The starting design is an antibody Fv that sits across helices, strands and loops of a bacterial winged helix-turn-helix transcriptional regulator, with VH supplying most of the interface. No affinity has been measured here, and the structures and outcomes alike are predictions.

Target sequence: MVQTTINKRFDAHLGVHGISFSEFIIMFHLSIAPQQKLRRIDLAGRVGLTASGITRLLAPMEKIGLIEKETNQRDARVSLVRLSNTGTKILGEASLTLEHAATSILQNADNESLEALHRLLNNLGATIE

Starting design: VH: QVQLQESGAEVMKPGASVKISCKATGYNFRWYWIEWMKQRPGGGLEYIGEILGLYGRTYYNEKFKGKATFTADTSSNTAYMQLSSLTSEDSAVYYCARLDIPLAYWGQGTTLTVSS VL: DIELTQSPATLSVTPGDSVSLSCRASQSVGKKLHWYQQKSHEPPRLLIKYASELMSGIPSRFSGSGSGTDFTLSINSVETEDFGMYFCGQDSGYPPTFGGGTKLEIK

Backbone model:
């Protein structure tokens, strides 16, 4: 109930950027990984989704250019996803929107407040979906 | 107009430490990784590691663990690399670059000379 | 680490010649191979990303091909401004790595 309410509130704020809260969380986890990329299975684990769940979310994100899939012909078992340059730009813009939306929770918007929000989202990431 | 401006050339003695800066303008500094590279004269580029301004999150090439230390200051949009216990092997040009898969925006380079 | 081997080490050519530069990876990097140009006392400049995608503002005489382990940078009709060092770089594996470079010089 509380997690669903949080998702609905953030979805409403992110609508101006054309992304959902789930898409924001995916891009966030990619952005903090080295080279802005993760194996699909690692990304699924970080956001608390099954392999099929992550695949269903990634497909539309790839179509609009927020992420890119990477195929390795010599190691087909490795499926990598990376944040695109467009995805990074939108993530930065959406982050400012969520920072403003969370201001009443944290009382003062600053870099420490933004990092505290991202830590809370990381703790919630395994349970938000 | 993404720009990366590195600090000026340095001449150092063996055993000293040096701190090279990379000031970013024209974009939201905290959401992009800054990568650091070493280029010795006549040699290719070596990846040292990377730092993300948001958390000061760092990754280091194993070759440079203990040699290089990254920090970032989001209030000044500046990334820093400290090189410790300098030897003549550390004489090189050092570049910062923004991760824009691949690396499209580079600083002008900082020449470090380590000599007695 | 993924090793990138560039050949030849030096190419001596006359303006107007067409050339090909080779980059070979020790294991597959898919299309994650990028080409850089570096002139004296300048930072590298990205020419081609993902093996074959020409960057905006780069003359069409430059082209790239290949995938997996074998890659080629081609320059049709070298101009005097093209002399300098050329590096390949990969970001398929961690850490990212670069080739040793090919020097393109005037004959």

Numbering is sequential along each chain. Binder residues are marked VH or VL, and unmarked residues belong to the target.

VH Trp31 lies on a helical surface formed by Phe28, Leu91, Gly92 and Ser95. Nearby, VH Trp33, VH Leu52 and VH Arg57 gather around Ile32. The target loop that follows presents Gln35, which hydrogen-bonds to VH Glu35 and VH Glu50 and rests against VH Leu99 and VL Pro96. Along the strands, VH Ile101 leans on Arg82, and VL Lys32 forms a salt bridge with Glu70.

Trial 1. With VH p.Arg57Ile/p.Asp100Thr, predicted binding weakens. VH Arg57, in CDR-H2, hydrogen-bonds to the Ile32 backbone, whereas VH Asp100 only grazes Asn85. An isoleucine side chain cannot donate that bond, which may be the cost, but the variant has no reliable placement in which to check. Neither substitution is kept.

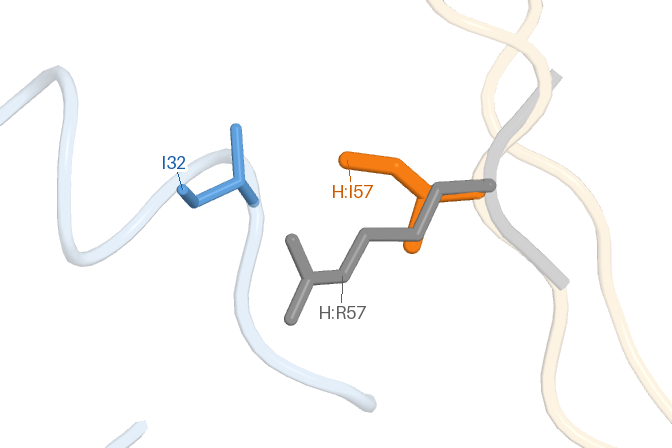
VH p.Arg57Ile is overlaid on the earlier design's pose beside Ile32, with the old side chain gray, the new one orange and the target blue. The close-ups each come from a single predicted structure, whose polar contacts are dashed; the text counts only contacts that most of the models share.

Trial 2. The binder bearing VH p.Glu35Asn/VL p.Pro96Gln is predicted to stick to the target less well than the starting design. Both original residues meet Gln35, the glutamate through a hydrogen bond and the proline through packing. The new arrangement is uncertain, but shortening one partner or removing the other's rigid ring could spoil that fit. The starting design stays.

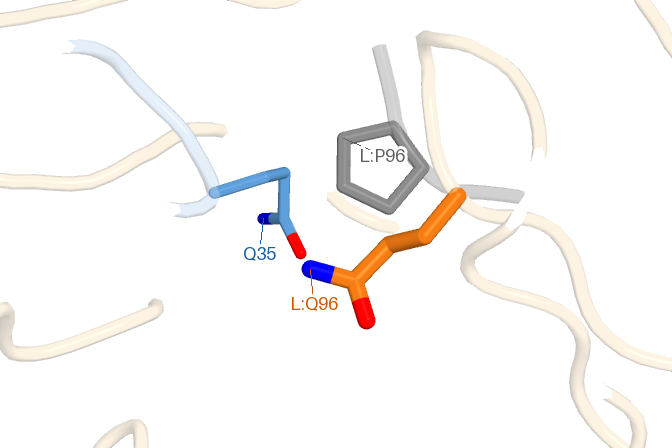
VL p.Pro96Gln is shown beside Gln35.

Trial 3. In the model, VH p.Ile101Ser seems to disfavor complex formation relative to the starting design. The isoleucine, in CDR-H3, lies against Arg82. Serine is probably too small to cover the same surface, although no dependable pose confirms this. The substitution is dropped.

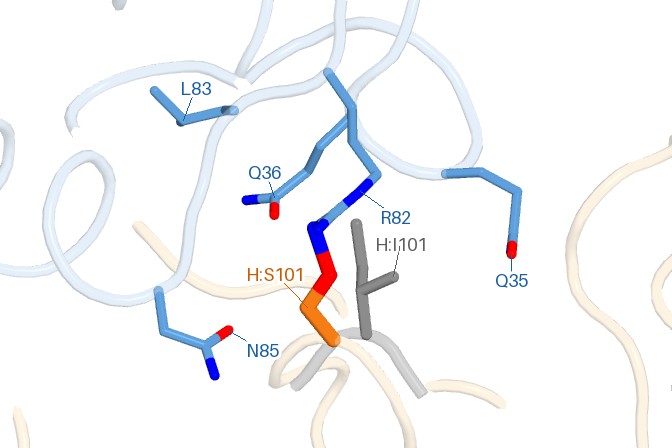
VH p.Ile101Ser is shown among Gln35, Gln36, Arg82, Leu83 and Asn85.

Trial 4. The binder with VL p.Gly93Asp/p.Tyr94Leu is predicted to outbind the starting design by a wide margin. In CDR-L3, VL Gly93 has no lasting contact, and VL Tyr94 only brushes Pro34 and Gln35. Now the aspartate forms a salt bridge with Arg74, and the leucine fits against Gln35. VH Trp33 also gains a hydrogen bond to the Ala33 backbone and packing against Ala33 and Pro34. Charge pairing and a closer fit around the loop may both contribute, and both substitutions are carried forward.

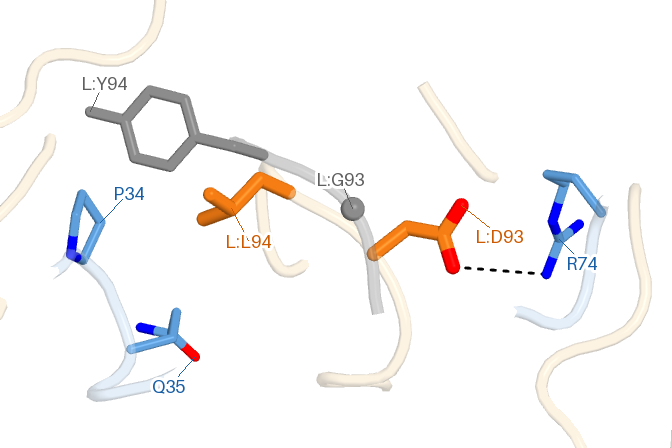
VL p.Gly93Asp/p.Tyr94Leu is shown with Pro34, Gln35 and Arg74.

Trial 5. The VH p.Ile101Gln variant, built from the best design so far, is predicted to be the weaker binder. Glutamine keeps the packing against Arg82 and adds hydrogen bonds to Gln36, Arg82 and the Gln35 backbone. However, the backbone bond to Asn85 shifts from VH position 101 to VH Asp100, and VH Arg57 loses a bond to the Thr127 backbone. Polar groups must shed water to pair up, so the new bonds may not repay the rearrangement in this setting. Isoleucine stays.

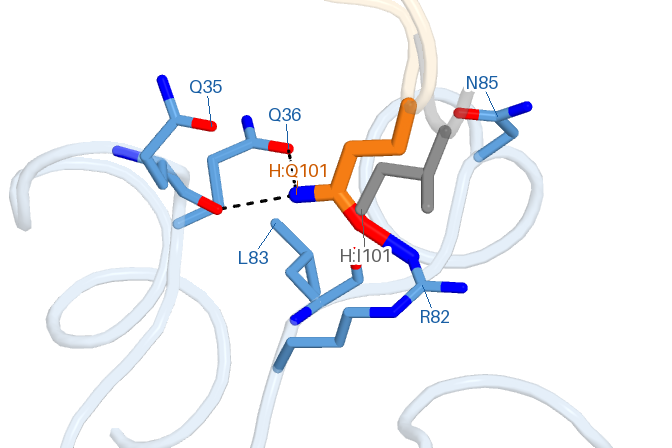
VH p.Ile101Gln is shown among Gln35, Gln36, Arg82, Leu83 and Asn85.

Trial 6. Per the model, binding after VH p.Arg57Asn/VL p.Lys32Arg moves upward from the best design so far. VH Asn57 gives up packing against Ile32 and the bond to Thr127, but it keeps the Ile32 backbone bond and removes a positive charge near Arg46. VL Arg32 retains the lysine's salt bridge to Glu70, adds one to Glu68 and lies against Arg82 despite their like charges. Better charge matching at either site could explain the gain. Both are kept.

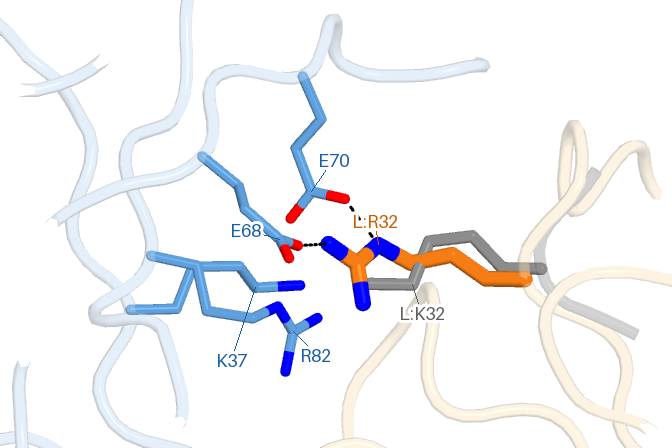
VL p.Lys32Arg is shown with Lys37, Glu68, Glu70 and Arg82.

Trial 7. With VL p.Val29Ser/p.Pro96Asp, predicted binding weakens sharply. VL Val29 and VL Pro96 make only glancing contact with Gln73 and Gln35 respectively, and the variant cannot be placed with confidence, so contacts do not explain a loss this large. The original residues may help shape their loops, and both remain.

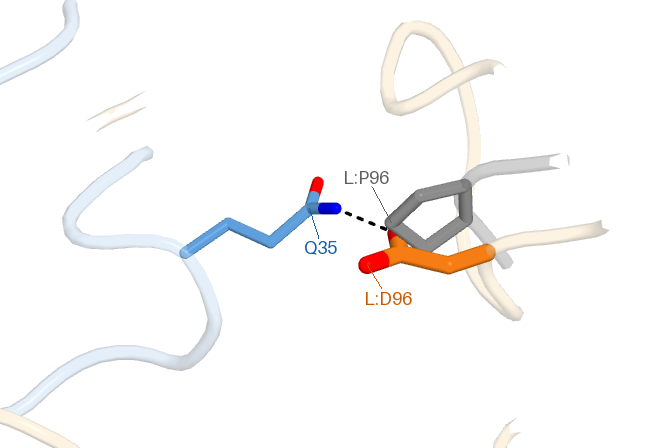
VL p.Pro96Asp is shown beside Gln35.

Trial 8. The binder bearing VH p.Trp33Tyr/VL p.Gln27Glu is expected to stick far less well than the best design so far. VH Trp33 bonds to the backbones of Ser31 and Ala33 while covering Ile32, Ala33, Pro34 and Gln36, and VL Gln27 hydrogen-bonds to Arg74. Tyrosine probably cannot reproduce the indole's breadth and donor geometry, but with paired substitutions and no settled pose, that remains an inference. The pair is discarded.

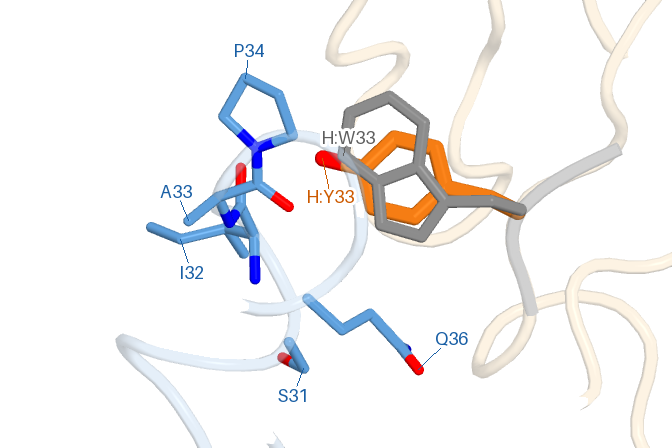
VH p.Trp33Tyr is shown with Ser31, Ile32, Ala33, Pro34 and Gln36.

Trial 9. Relative to the best design so far, VH p.Asn57Arg/VL p.Arg32Asn seems to disfavor the modelled complex. The restored VH Arg57 touches Ile32 and Ile128 but again brings positive charge near Arg46. VL Asn32 offers a hydrogen bond to Glu70 in place of the salt bridges to Glu68 and Glu70. Among other shifts, VL Asp91 gains a salt bridge to Arg82, while VH Ile101 loses its bond to Asn85. Poorer charge matching at the substituted sites is a plausible cause, and neither change is kept.

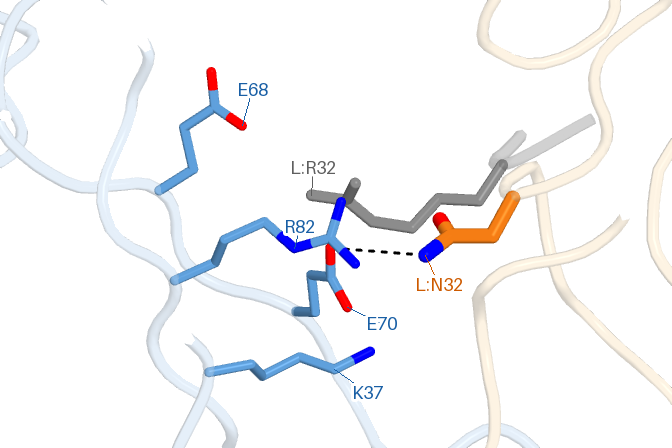
VL p.Arg32Asn is shown with Lys37, Glu68, Glu70 and Arg82.

Trial 10. The binder with VH p.Ile101Gln is predicted to outbind the best design so far. This time glutamine preserves both the Arg82 packing and the backbone bond to Asn85, while settling against Ser84 and Asn85 and hydrogen-bonding to the Leu83 backbone. The only sequence differences from the trial 5 variant are VH Asn57 and VL Arg32, so the value of this glutamine appears to depend on its surroundings and on which way it points. It is carried forward.

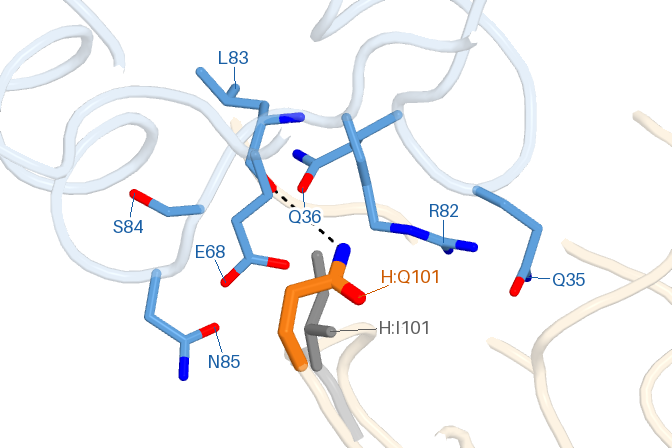
VH p.Ile101Gln is shown among Gln35, Gln36, Glu68, Arg82, Leu83, Ser84 and Asn85.

Trial 11. Built from the best design so far, the VH p.Arg30Phe/VL p.Ser92Thr variant is computed to be the weaker binder. Neither residue at VH position 30 holds a steady contact here, and VL Thr92 keeps the serine's backbone bond to Lys37. The loss may be indirect, since VH Gln101 leaves Asn85 and bonds to Gln35, Gln36 and Arg82, much as in trial 5. The pair is dropped.

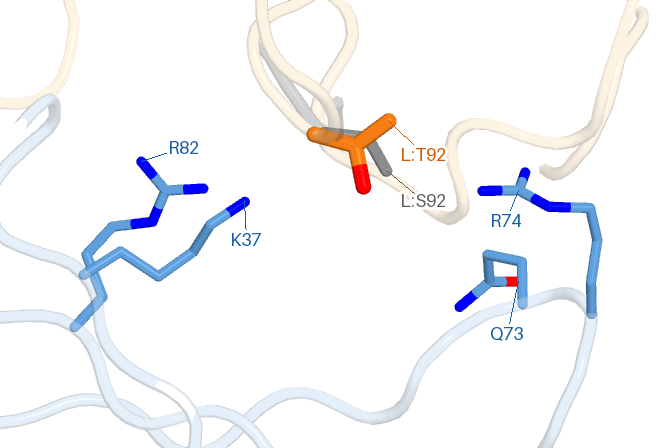
VL p.Ser92Thr is shown with Lys37, Gln73, Arg74 and Arg82.

Trial 12. With VH p.Arg30Gln/p.Gln101Tyr, predicted binding weakens greatly. VH Arg30 has no persistent contact to lose, whereas VH Gln101 fits along Arg82 through Asn85. A rigid aromatic ring may be too bulky there, though the variant's position is unresolved and neither substitution is tested alone. Both are set aside.

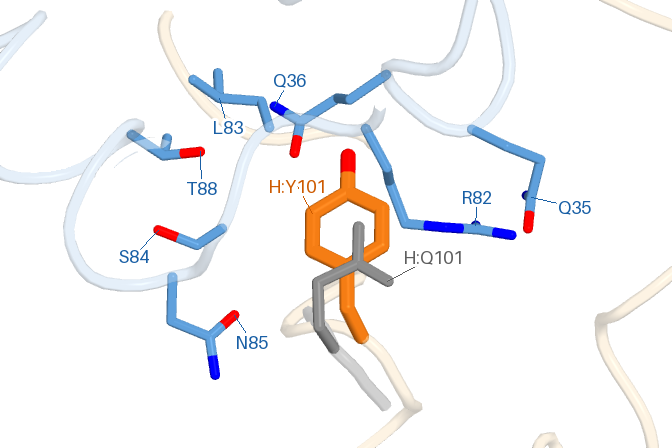
VH p.Gln101Tyr is overlaid on the earlier design's pose near Gln35, Gln36, Arg82 through Asn85, and Thr88.

Trial 13. The binder bearing VL p.Asp93Gly/p.Pro96Leu is predicted to hold the target much less well than the best design so far. Glycine forfeits the Arg74 salt bridge and merely skims Lys37, while leucine makes fuller contact with Gln35 than proline does. Backbone bonds also vanish between VL Ser28 and Arg74, VL Gly30 and Gln73, and VH Gln101 and Asn85. The aspartate may help secure the target's Arg74 loop, but the leucine could share the blame. Neither substitution is kept.

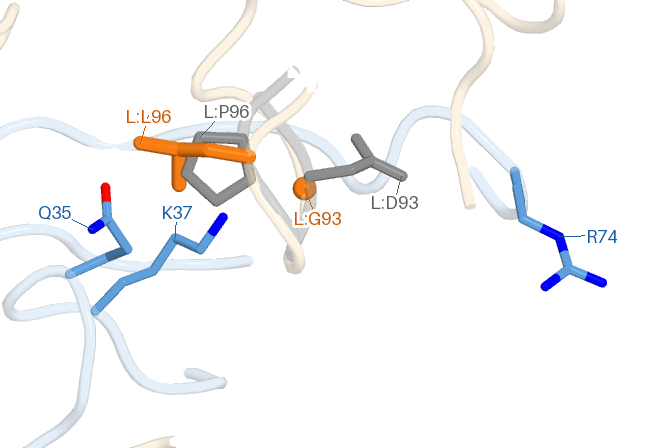
VL p.Asp93Gly/p.Pro96Leu is shown with Gln35, Lys37 and Arg74.

Trial 14. Relative to the best design so far, VH p.Leu52Trp seems to strongly disfavor complex formation in the model. Tryptophan keeps the leucine's contact with Ile32 and reaches Ser31, but VH Leu54 comes off Phe28, and VH Gln101 no longer rests against Asn85. The larger ring probably displaces the binder enough to outweigh the contacts it adds. Leucine stays.

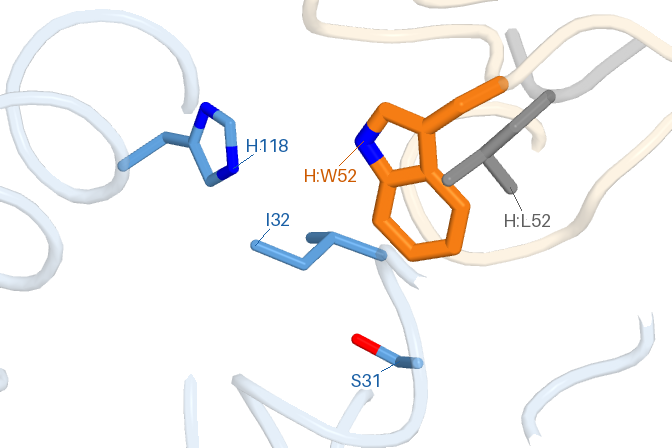
VH p.Leu52Trp is shown with Ser31, Ile32 and His118.

The overall best is the design from trial 10, carrying VH p.Arg57Asn/p.Ile101Gln and VL p.Lys32Arg/p.Gly93Asp/p.Tyr94Leu. It is predicted to bind far better than the start, with a confidently modelled interface.

Final design: VH: QVQLQESGAEVMKPGASVKISCKATGYNFRWYWIEWMKQRPGGGLEYIGEILGLYGNTYYNEKFKGKATFTADTSSNTAYMQLSSLTSEDSAVYYCARLDQPLAYWGQGTTLTVSS VL: DIELTQSPATLSVTPGDSVSLSCRASQSVGKRLHWYQQKSHEPPRLLIKYASELMSGIPSRFSGSGSGTDFTLSINSVETEDFGMYFCGQDSDLPPTFGGGTKLEIK

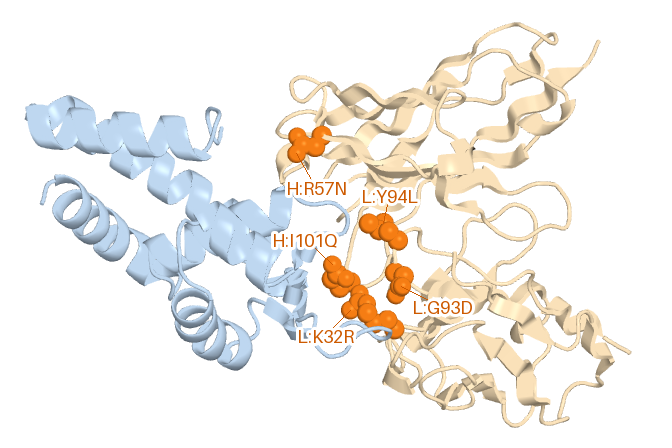
The whole final complex shows the target in pale blue and the binder in pale orange, with side chains that differ from the start as orange spheres.

For this target, the predictions favor an aromatic and aliphatic core bordered by matched charges. VH Trp31 and VH Trp33 cover the helical surface and adjoining loop, with leucines at VH positions 52 and 54 against Ile32 and Phe28. Gln35 sits among hydrogen-bonding glutamates at VH positions 35 and 50 and leucines at VH position 99 and VL position 94. At the border, the favored designs place VL Arg32 by Glu68 and Glu70, VL Asp93 by Arg74, and a neutral donor, VH Asn57, at the Ile32 backbone, although each arrives paired with another substitution. In that setting, glutamine suits VH position 101 when it lies along Arg82 through Asn85.

The predictions argue against tryptophan at VH position 52 and serine at VH position 101. On the less direct evidence of paired substitutions, they also discourage tyrosine at VH position 101, replacing VH Trp33 or VL Pro96, and giving up the VL salt bridges. Added contacts are not expected to help when they come at the expense of the hold that VH position 101 has on Asn85.